Side-chain swaps in a minibinder against Brucella invasion protein B homolog

The target was the invasion protein B homolog BruAb1_0366 from Brucella abortus biovar 1.

Target sequence: ASLPGGASTLQETYQDWTVSCQSQKDTTACVMRQEQSSAQTGQRVLTAELRNVAGGKVDGVLLMPFGLDLAKGASLKIDDTAGPNLTFSTCLPQGCLAPVSFDAKQVAALKSGTNINVTTTALSPSQPVAFKISLKGFGAALDRIQALTK

Starting binder sequence: GIAELEAEIEELKAELFELMKELAGEEAGEEVIEEVDSYYEFWKEVFSQKEGESDEEFEERMLRFYVAMAKNLRQWLRRIVKKLRAQ

Backbone model:
Amino acid sequence: ASLPGGASTLQETYQDWTVSCQSQKDTTACVMRQEQSSAQTGQRVLTAELRNVAGGKVDGVLLMPFGLDLAKGASLKIDDTAGPNLTFSTCLPQGCLAPVSFDAKQVAALKSGTNINVTTTALSPSQPVAFKISLKGFGAALDRIQALTK
Amino acid sequence: GIAELEAEIEELKAELFELMKELAGEEAGEEVIEEVDSYYEFWKEVFSQKEGESDEEFEERMLRFYVAMAKNLRQWLRRIVKKLRAQ
């Protein structure tokens, strides 16, 4: 598939989600991304980068701060509905990565939902730390990616 | 005390730099130090100064968290480096 006008890259924003695509020859790859920062310091504290995969599924990663208790992973809820539990896989200079997968039923919930609620644990003292990932524009962004990569 | 914690932090930073440098080069080594310091500032927001806690007590508590954070990252990086060397 090709991008509009034969472009090699595309970036479009759907409310709280940014779609970024690159086209090389006959292959187009797209992701949708959301970044959250501390209002007080401006420090980026969570990045979600997601992609469409076959079967109506969505895969991706969450990049989260150093200082979390990595052995305890992360727990996700789509609004009030239980989502996946995540295990941290590695750390990069920018933070630590937890892969995430959403099945088709969970993707439907994401498209109709308001927030992904991420619960983690601080390393010490051990205490809950929560992040919210907005779903405003998630459905439109995902639909766009699906159209561009068909 | 604060002085001892600060000295330990400098040793940990040097170790993190070298580990990340081995994994992904000198620029990555520099970046990880900048990011650890940036996340430390975020954590100072999360761990508010407690009622009755002096500024010095709060600083010591936060430096102890920095040490814990840096040691945890060091352990992860050492495992990754060990796997790469074994290949």

All structures and effects on binding were computed rather than measured, and are best read as plausible estimates.

(1) Phe42Leu, compared with the starting binder, was predicted to reduce affinity, though with some doubt. On the binder's second helix, Phe42 had rested against target Val45, whereas the smaller leucine met target Gln43. Binder Glu45 also lost its hydrogen bond to target Ser38. The ring may have covered the nonpolar valine better, although contacts were gained as well as lost elsewhere. The starting binder remained the baseline.

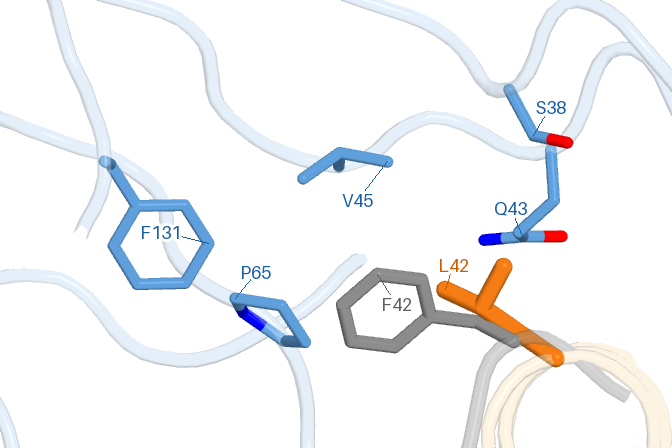
Phe42Leu near target Gln43, Val45 and Pro65, with the old side chain in gray, the new one in orange and target residues in blue. Each close-up shows one of several predicted models, with close polar atoms joined by dashes; the text goes by what most predictions agree on, which may be fewer bonds.

(2) The Glu35Asn design gave a large predicted gain in affinity and became the baseline. Glu35, on the second helix, had lain against target Pro93 and Gln94, while asparagine formed a hydrogen bond to the backbone of Pro93. A short, neutral amide can donate a hydrogen bond to a carbonyl, as a carboxylate cannot, and this may have suited the target loop, at least in this version of the binder.

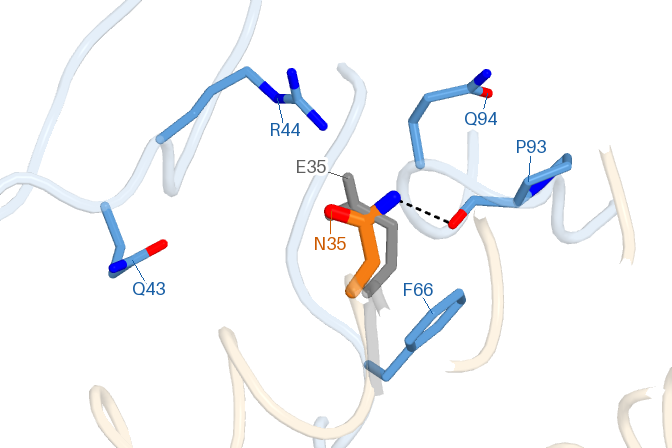
Glu35Asn with target Gln43, Arg44, Pro93 and Gln94.

(3) The next swap was Asn72Gln, which slightly improved modelled binding and was carried forward. On the third helix, Asn72 had contacted only target Leu123. Glutamine kept that contact, reached target Leu70 and hydrogen-bonded to the backbone of target Leu68 and Leu70, while binder Trp76 gained contact with target Phe88. The extra methylene probably brought the amide within reach of the main chain.

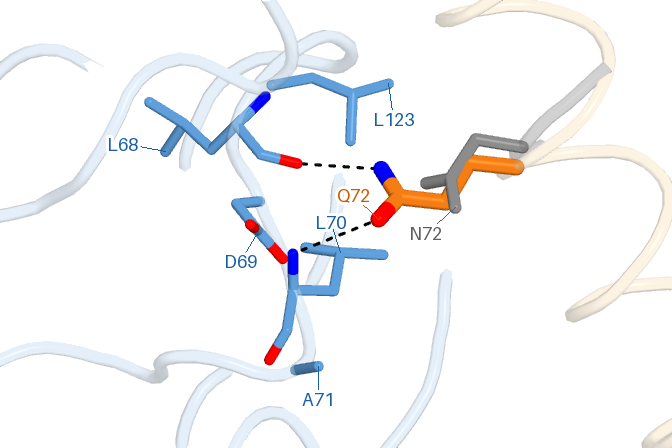
Asn72Gln with target Leu68, Leu70 and Leu123.

(4) Ile80Tyr was expected, relative to the baseline, to be neutral for binding. Ile80, late in the third helix, had only grazed target Thr90 and Cys91. Tyrosine lay against Thr90 and hydrogen-bonded to it and to the backbone of target Ser89, and binder Glu45 gained a bond to target Thr41. The contacts did not explain why these additions brought no benefit. Isoleucine was retained.

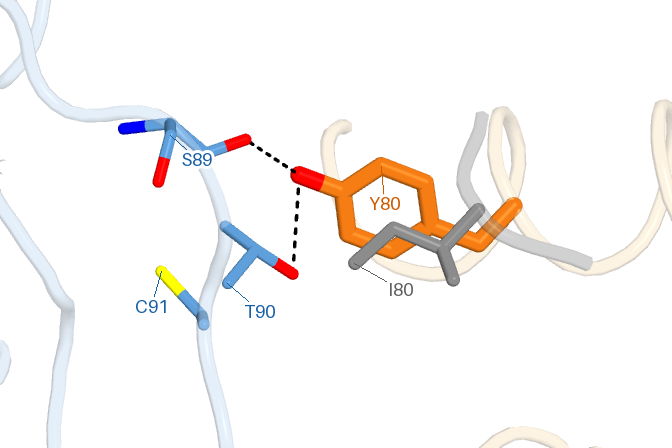
Ile80Tyr beside target Ser89, Thr90 and Cys91.

(5) Against the baseline, Leu73Trp sharply lowered computed affinity and was not kept. Leu73, on the third helix, had sat against target Phe66 and Cys91. Tryptophan kept both and added target Leu92, but binder Trp76 lost target Phe88 and Cys91, and binder Ser38 lost its hydrogen bond to target Gln43. The indole was probably too bulky for this hydrophobic site and disturbed the packing around it.

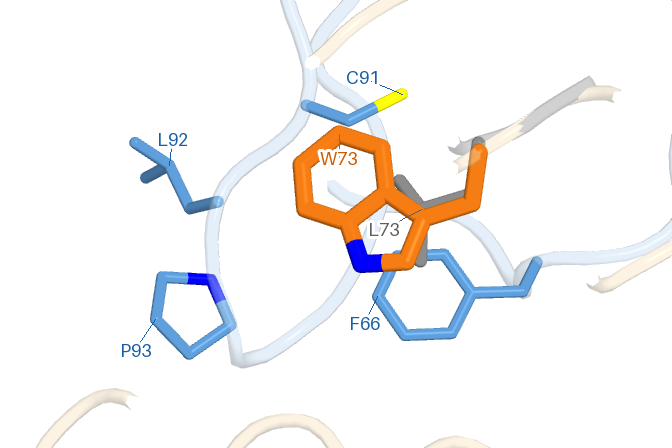
Leu73Trp with target Phe66, Cys91 and Leu92.

(6) Gln72Tyr was predicted to preserve affinity, and the baseline stood. Like glutamine, tyrosine contacted target Leu70 and Leu123 and bonded to the target backbone, now at Leu70 and Ala71. Binder Asn35 and Tyr39 gained hydrogen bonds to target Arg44, while binder Trp76 lost target Phe88 and Ser89. The hydroxyl appeared able to stand in for the amide, with changes elsewhere perhaps cancelling.

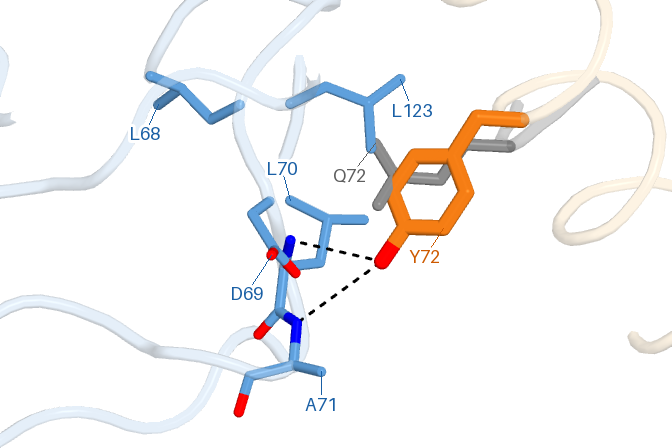
Gln72Tyr with target Leu68, Leu70, Ala71 and Leu123.

(7) The Trp76Ile design showed predicted parity with the baseline. From the third helix, Trp76 had spanned target Leu70 and the stretch from Phe88 to Cys91, of which isoleucine retained only Leu70 and Cys91. A smaller hydrophobic side chain thus seemed sufficient, suggesting that the wider reach of the indole added little. Tryptophan stayed in the baseline.

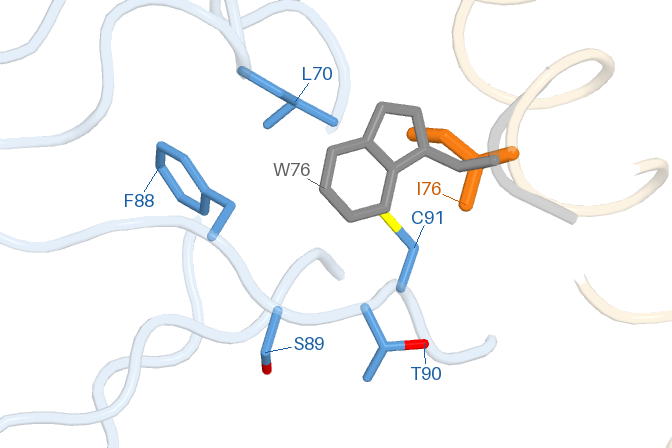
Trp76Ile with target Leu70 and Phe88 through Cys91.

(8) Next came Tyr39Phe+Glu45Ile+Gln72Asn, which worsened modelled binding and was set aside. On the second helix, Phe39 still lay against target Pro65, Phe66 and Gln94, but lacked the tyrosine's hydrogen bonds to the backbone of target Arg44 and Gln94. Binder Ile45 kept contact with target Gln40 but lost the bond to target Ser38, and binder Asn72 gave up the glutamine's backbone bonds. Lost polar anchoring was a plausible cause. Design 3 suggested a small cost from Asn72, but the shares of the other swaps could not be separated.

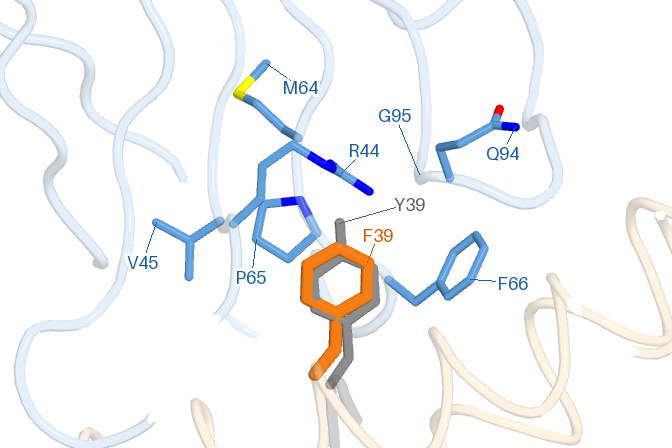
Tyr39Phe with target Arg44, Val45, Pro65, Phe66 and Gln94.

(9) Tyr39Ala+Trp43Leu+Phe65Asn was expected to be detrimental to binding, and the baseline was unchanged. Binder Ala39 retained only target Phe66. Trp43, on the second helix, had bonded to the backbone of Phe66 and contacted target Gly67, Leu68, Ala122 and Val129, whereas leucine reached only Gly67. On the third helix, Asn65 exchanged the ring's contacts with target Gly67 and Ser124 for a bond to the Ser124 backbone. Removing so much aromatic surface probably hollowed out the interface, though no single swap could be blamed.

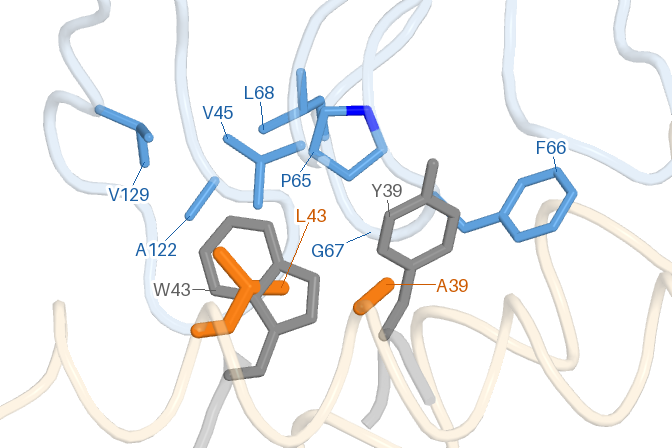
Tyr39Ala+Trp43Leu with target Phe66, Gly67, Leu68, Ala122 and Val129.

(10) Phe65Tyr kept computed affinity at the baseline level and was not adopted. Tyrosine retained target Gly67 and Ser124, added target Ala122 and Leu123, and hydrogen-bonded to the backbone of Gly67 and Leu123. However, binder Phe47 lost target Ala122 and Pro125, and binder Ala68 lost target Leu123. The hydroxyl may have won its place on this loop at its neighbours' expense.

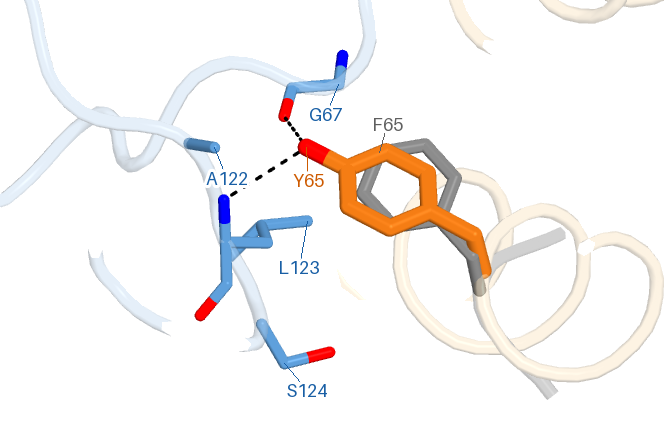
Phe65Tyr with target Gly67, Ala122, Leu123 and Ser124.

(11) Gln72Trp, compared with the baseline, was predicted to leave affinity about the same, and glutamine stayed. Tryptophan lost the backbone hydrogen bonds but kept target Leu70 and Leu123 and extended to target Cys91. Binder Leu73 in turn lost Cys91, and binder Trp76 lost Leu70. The broad nonpolar face of the indole may have made up for the missing bonds.

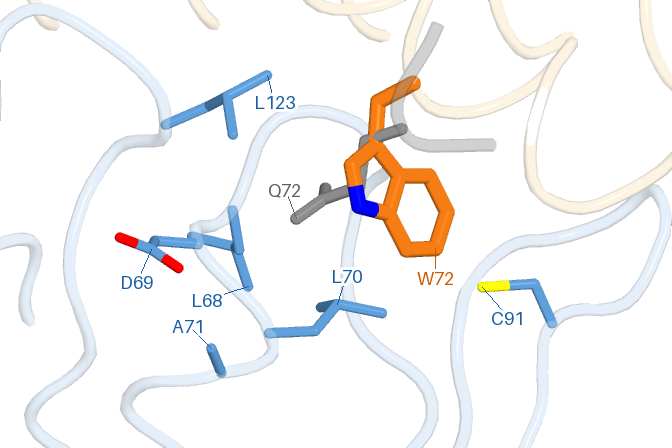
Gln72Trp with target Leu68, Leu70, Cys91 and Leu123.

(12) The Gln72Phe design gave a predicted loss of affinity and was dropped. Phenylalanine touched target Leu70 and Leu123 without bonding to the backbone, and binder Phe47, Ala68 and Trp76 lost target Ala122, Leu123 and Phe88, respectively. Like asparagine, it offered neither the backbone bonds of glutamine and tyrosine nor the added reach of tryptophan, which may explain why it fell short.

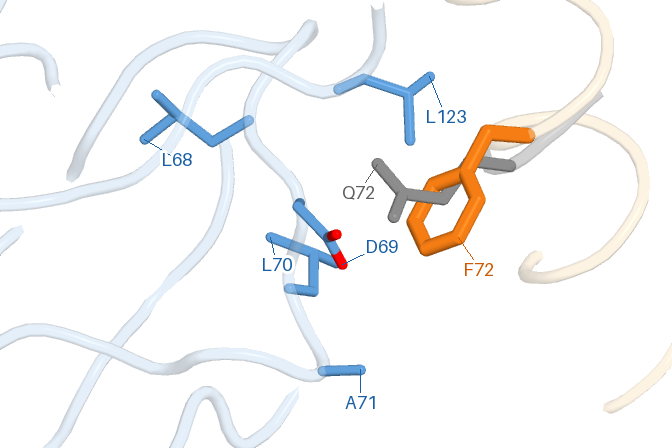
Gln72Phe with target Leu68, Leu70 and Leu123.

(13) The following design carried Ala24Gln+Ser38Gly+Ile80Asp, which slightly improved modelled binding and became the baseline. On the first helix, Ala24 had made no lasting contact, while glutamine reached target Pro93, and binder Met20 gained target Leu92. On the second helix, Gly38 gave up the serine's hydrogen bond to target Gln43. Binder Asp80 bonded to target Thr90, which isoleucine had only brushed. Better coverage around Pro93 may have helped, but no swap was tested alone, and a bond to Thr90 had brought no gain in design 4.

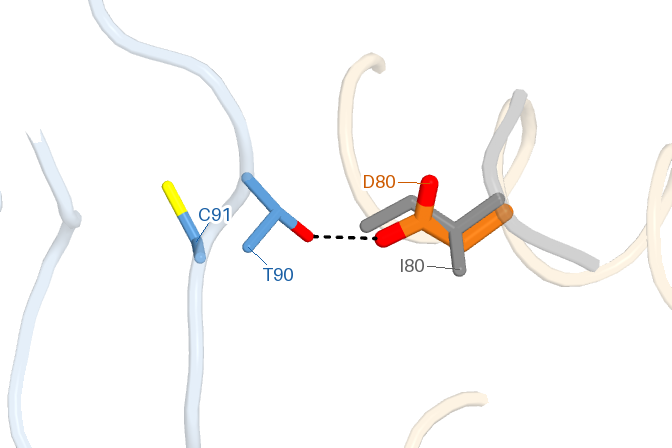
Ile80Asp beside target Thr90 and Cys91.

(14) Asn35Glu+Phe65Ile+Gln72Met was expected to be neutral for binding relative to the new baseline, and was not carried forward. Binder Glu35 lost the bond to the target Pro93 backbone, but kept a bond to target Gln43 and formed a salt bridge with target Arg44. Binder Ile65 lost target Gly67 and only skimmed Ser124 and Pro125, while binder Met72 contacted target Leu70 and Leu123 without backbone bonds. Parity was surprising after design 2. The salt bridge, absent from the starting complex, may have offset the losses, but the contacts did not settle the matter.

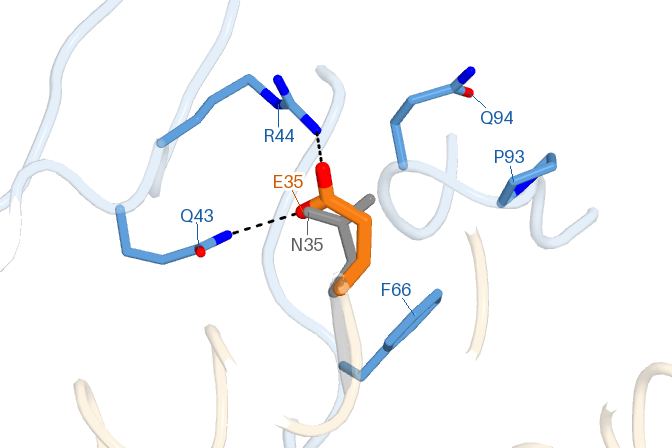
Asn35Glu with target Gln43, Arg44, Pro93 and Gln94.

(15) Against the same baseline, Glu45His held computed affinity level, and glutamate was retained. On the second helix, Glu45 had bonded to target Ser38 and lain against target Gln40. Histidine lost the bond, kept Gln40 and added target Thr41, while binder Tyr39, Phe42 and Phe47 shed some packing. This polar target loop seemed to accept either side chain.

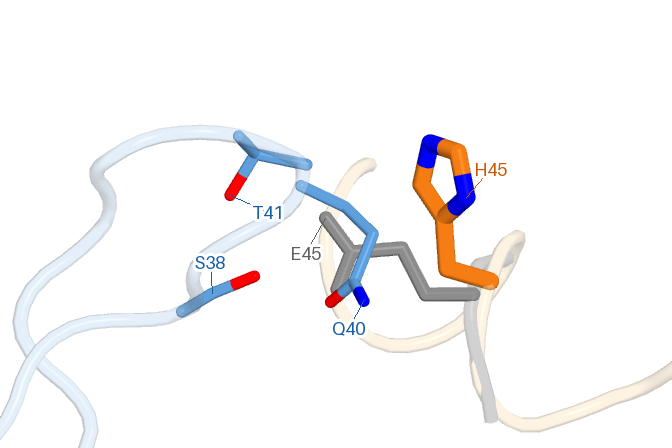
Glu45His with target Ser38, Gln40 and Thr41.

The best binder overall was design 13, which carried Ala24Gln+Glu35Asn+Ser38Gly+Asn72Gln+Ile80Asp. It was predicted to bind far better than the starting binder, and its interface was modelled with confidence.

Final binder sequence: GIAELEAEIEELKAELFELMKELQGEEAGEEVIENVDGYYEFWKEVFSQKEGESDEEFEERMLRFYVAMAKQLRQWLRRDVKKLRAQ

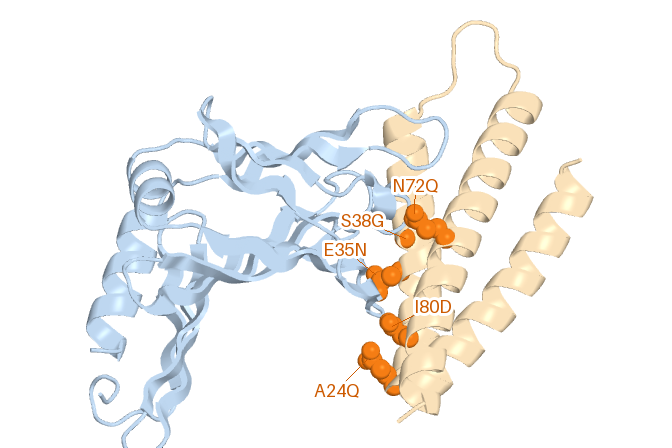
The whole final complex, with the target in pale blue, the binder in pale orange and the side chains that differ from the start as orange spheres.

Taken together, the predictions favored a hydrophobic centre over target Phe66 and Gly67, supplied by binder Val32, Val36, Tyr39, Trp43, Met69 and Leu73. Tyr39 and Trp43 combined aromatic packing with hydrogen bonds to the target backbone, although they were changed only alongside other residues. Leucine was strongly favored over tryptophan at binder position 73, and phenylalanine probably over leucine at 42.

Around this centre, the predictions favored side chains that reached the target main chain. Binder Asn35, bonded to target Pro93, gave the largest gain, though glutamate was tolerated in a combination where it paired with target Arg44. Binder position 72 was best served by glutamine or tyrosine bonding near target Leu70, or by the broader tryptophan. Binder Gln24, Gly38 and Asp80 were slightly favored as a group, while positions 45, 65, 76 and 80 accepted histidine, tyrosine, isoleucine and tyrosine, respectively, with little change, so added contacts alone were no guide to improvement. The changes to avoid in the binder, on these predictions, were extra bulk at 73, phenylalanine at 72, removing the hydrogen bonds at 39, 45 and 72 together, and stripping the aromatic rings from 39, 43 and 65 together.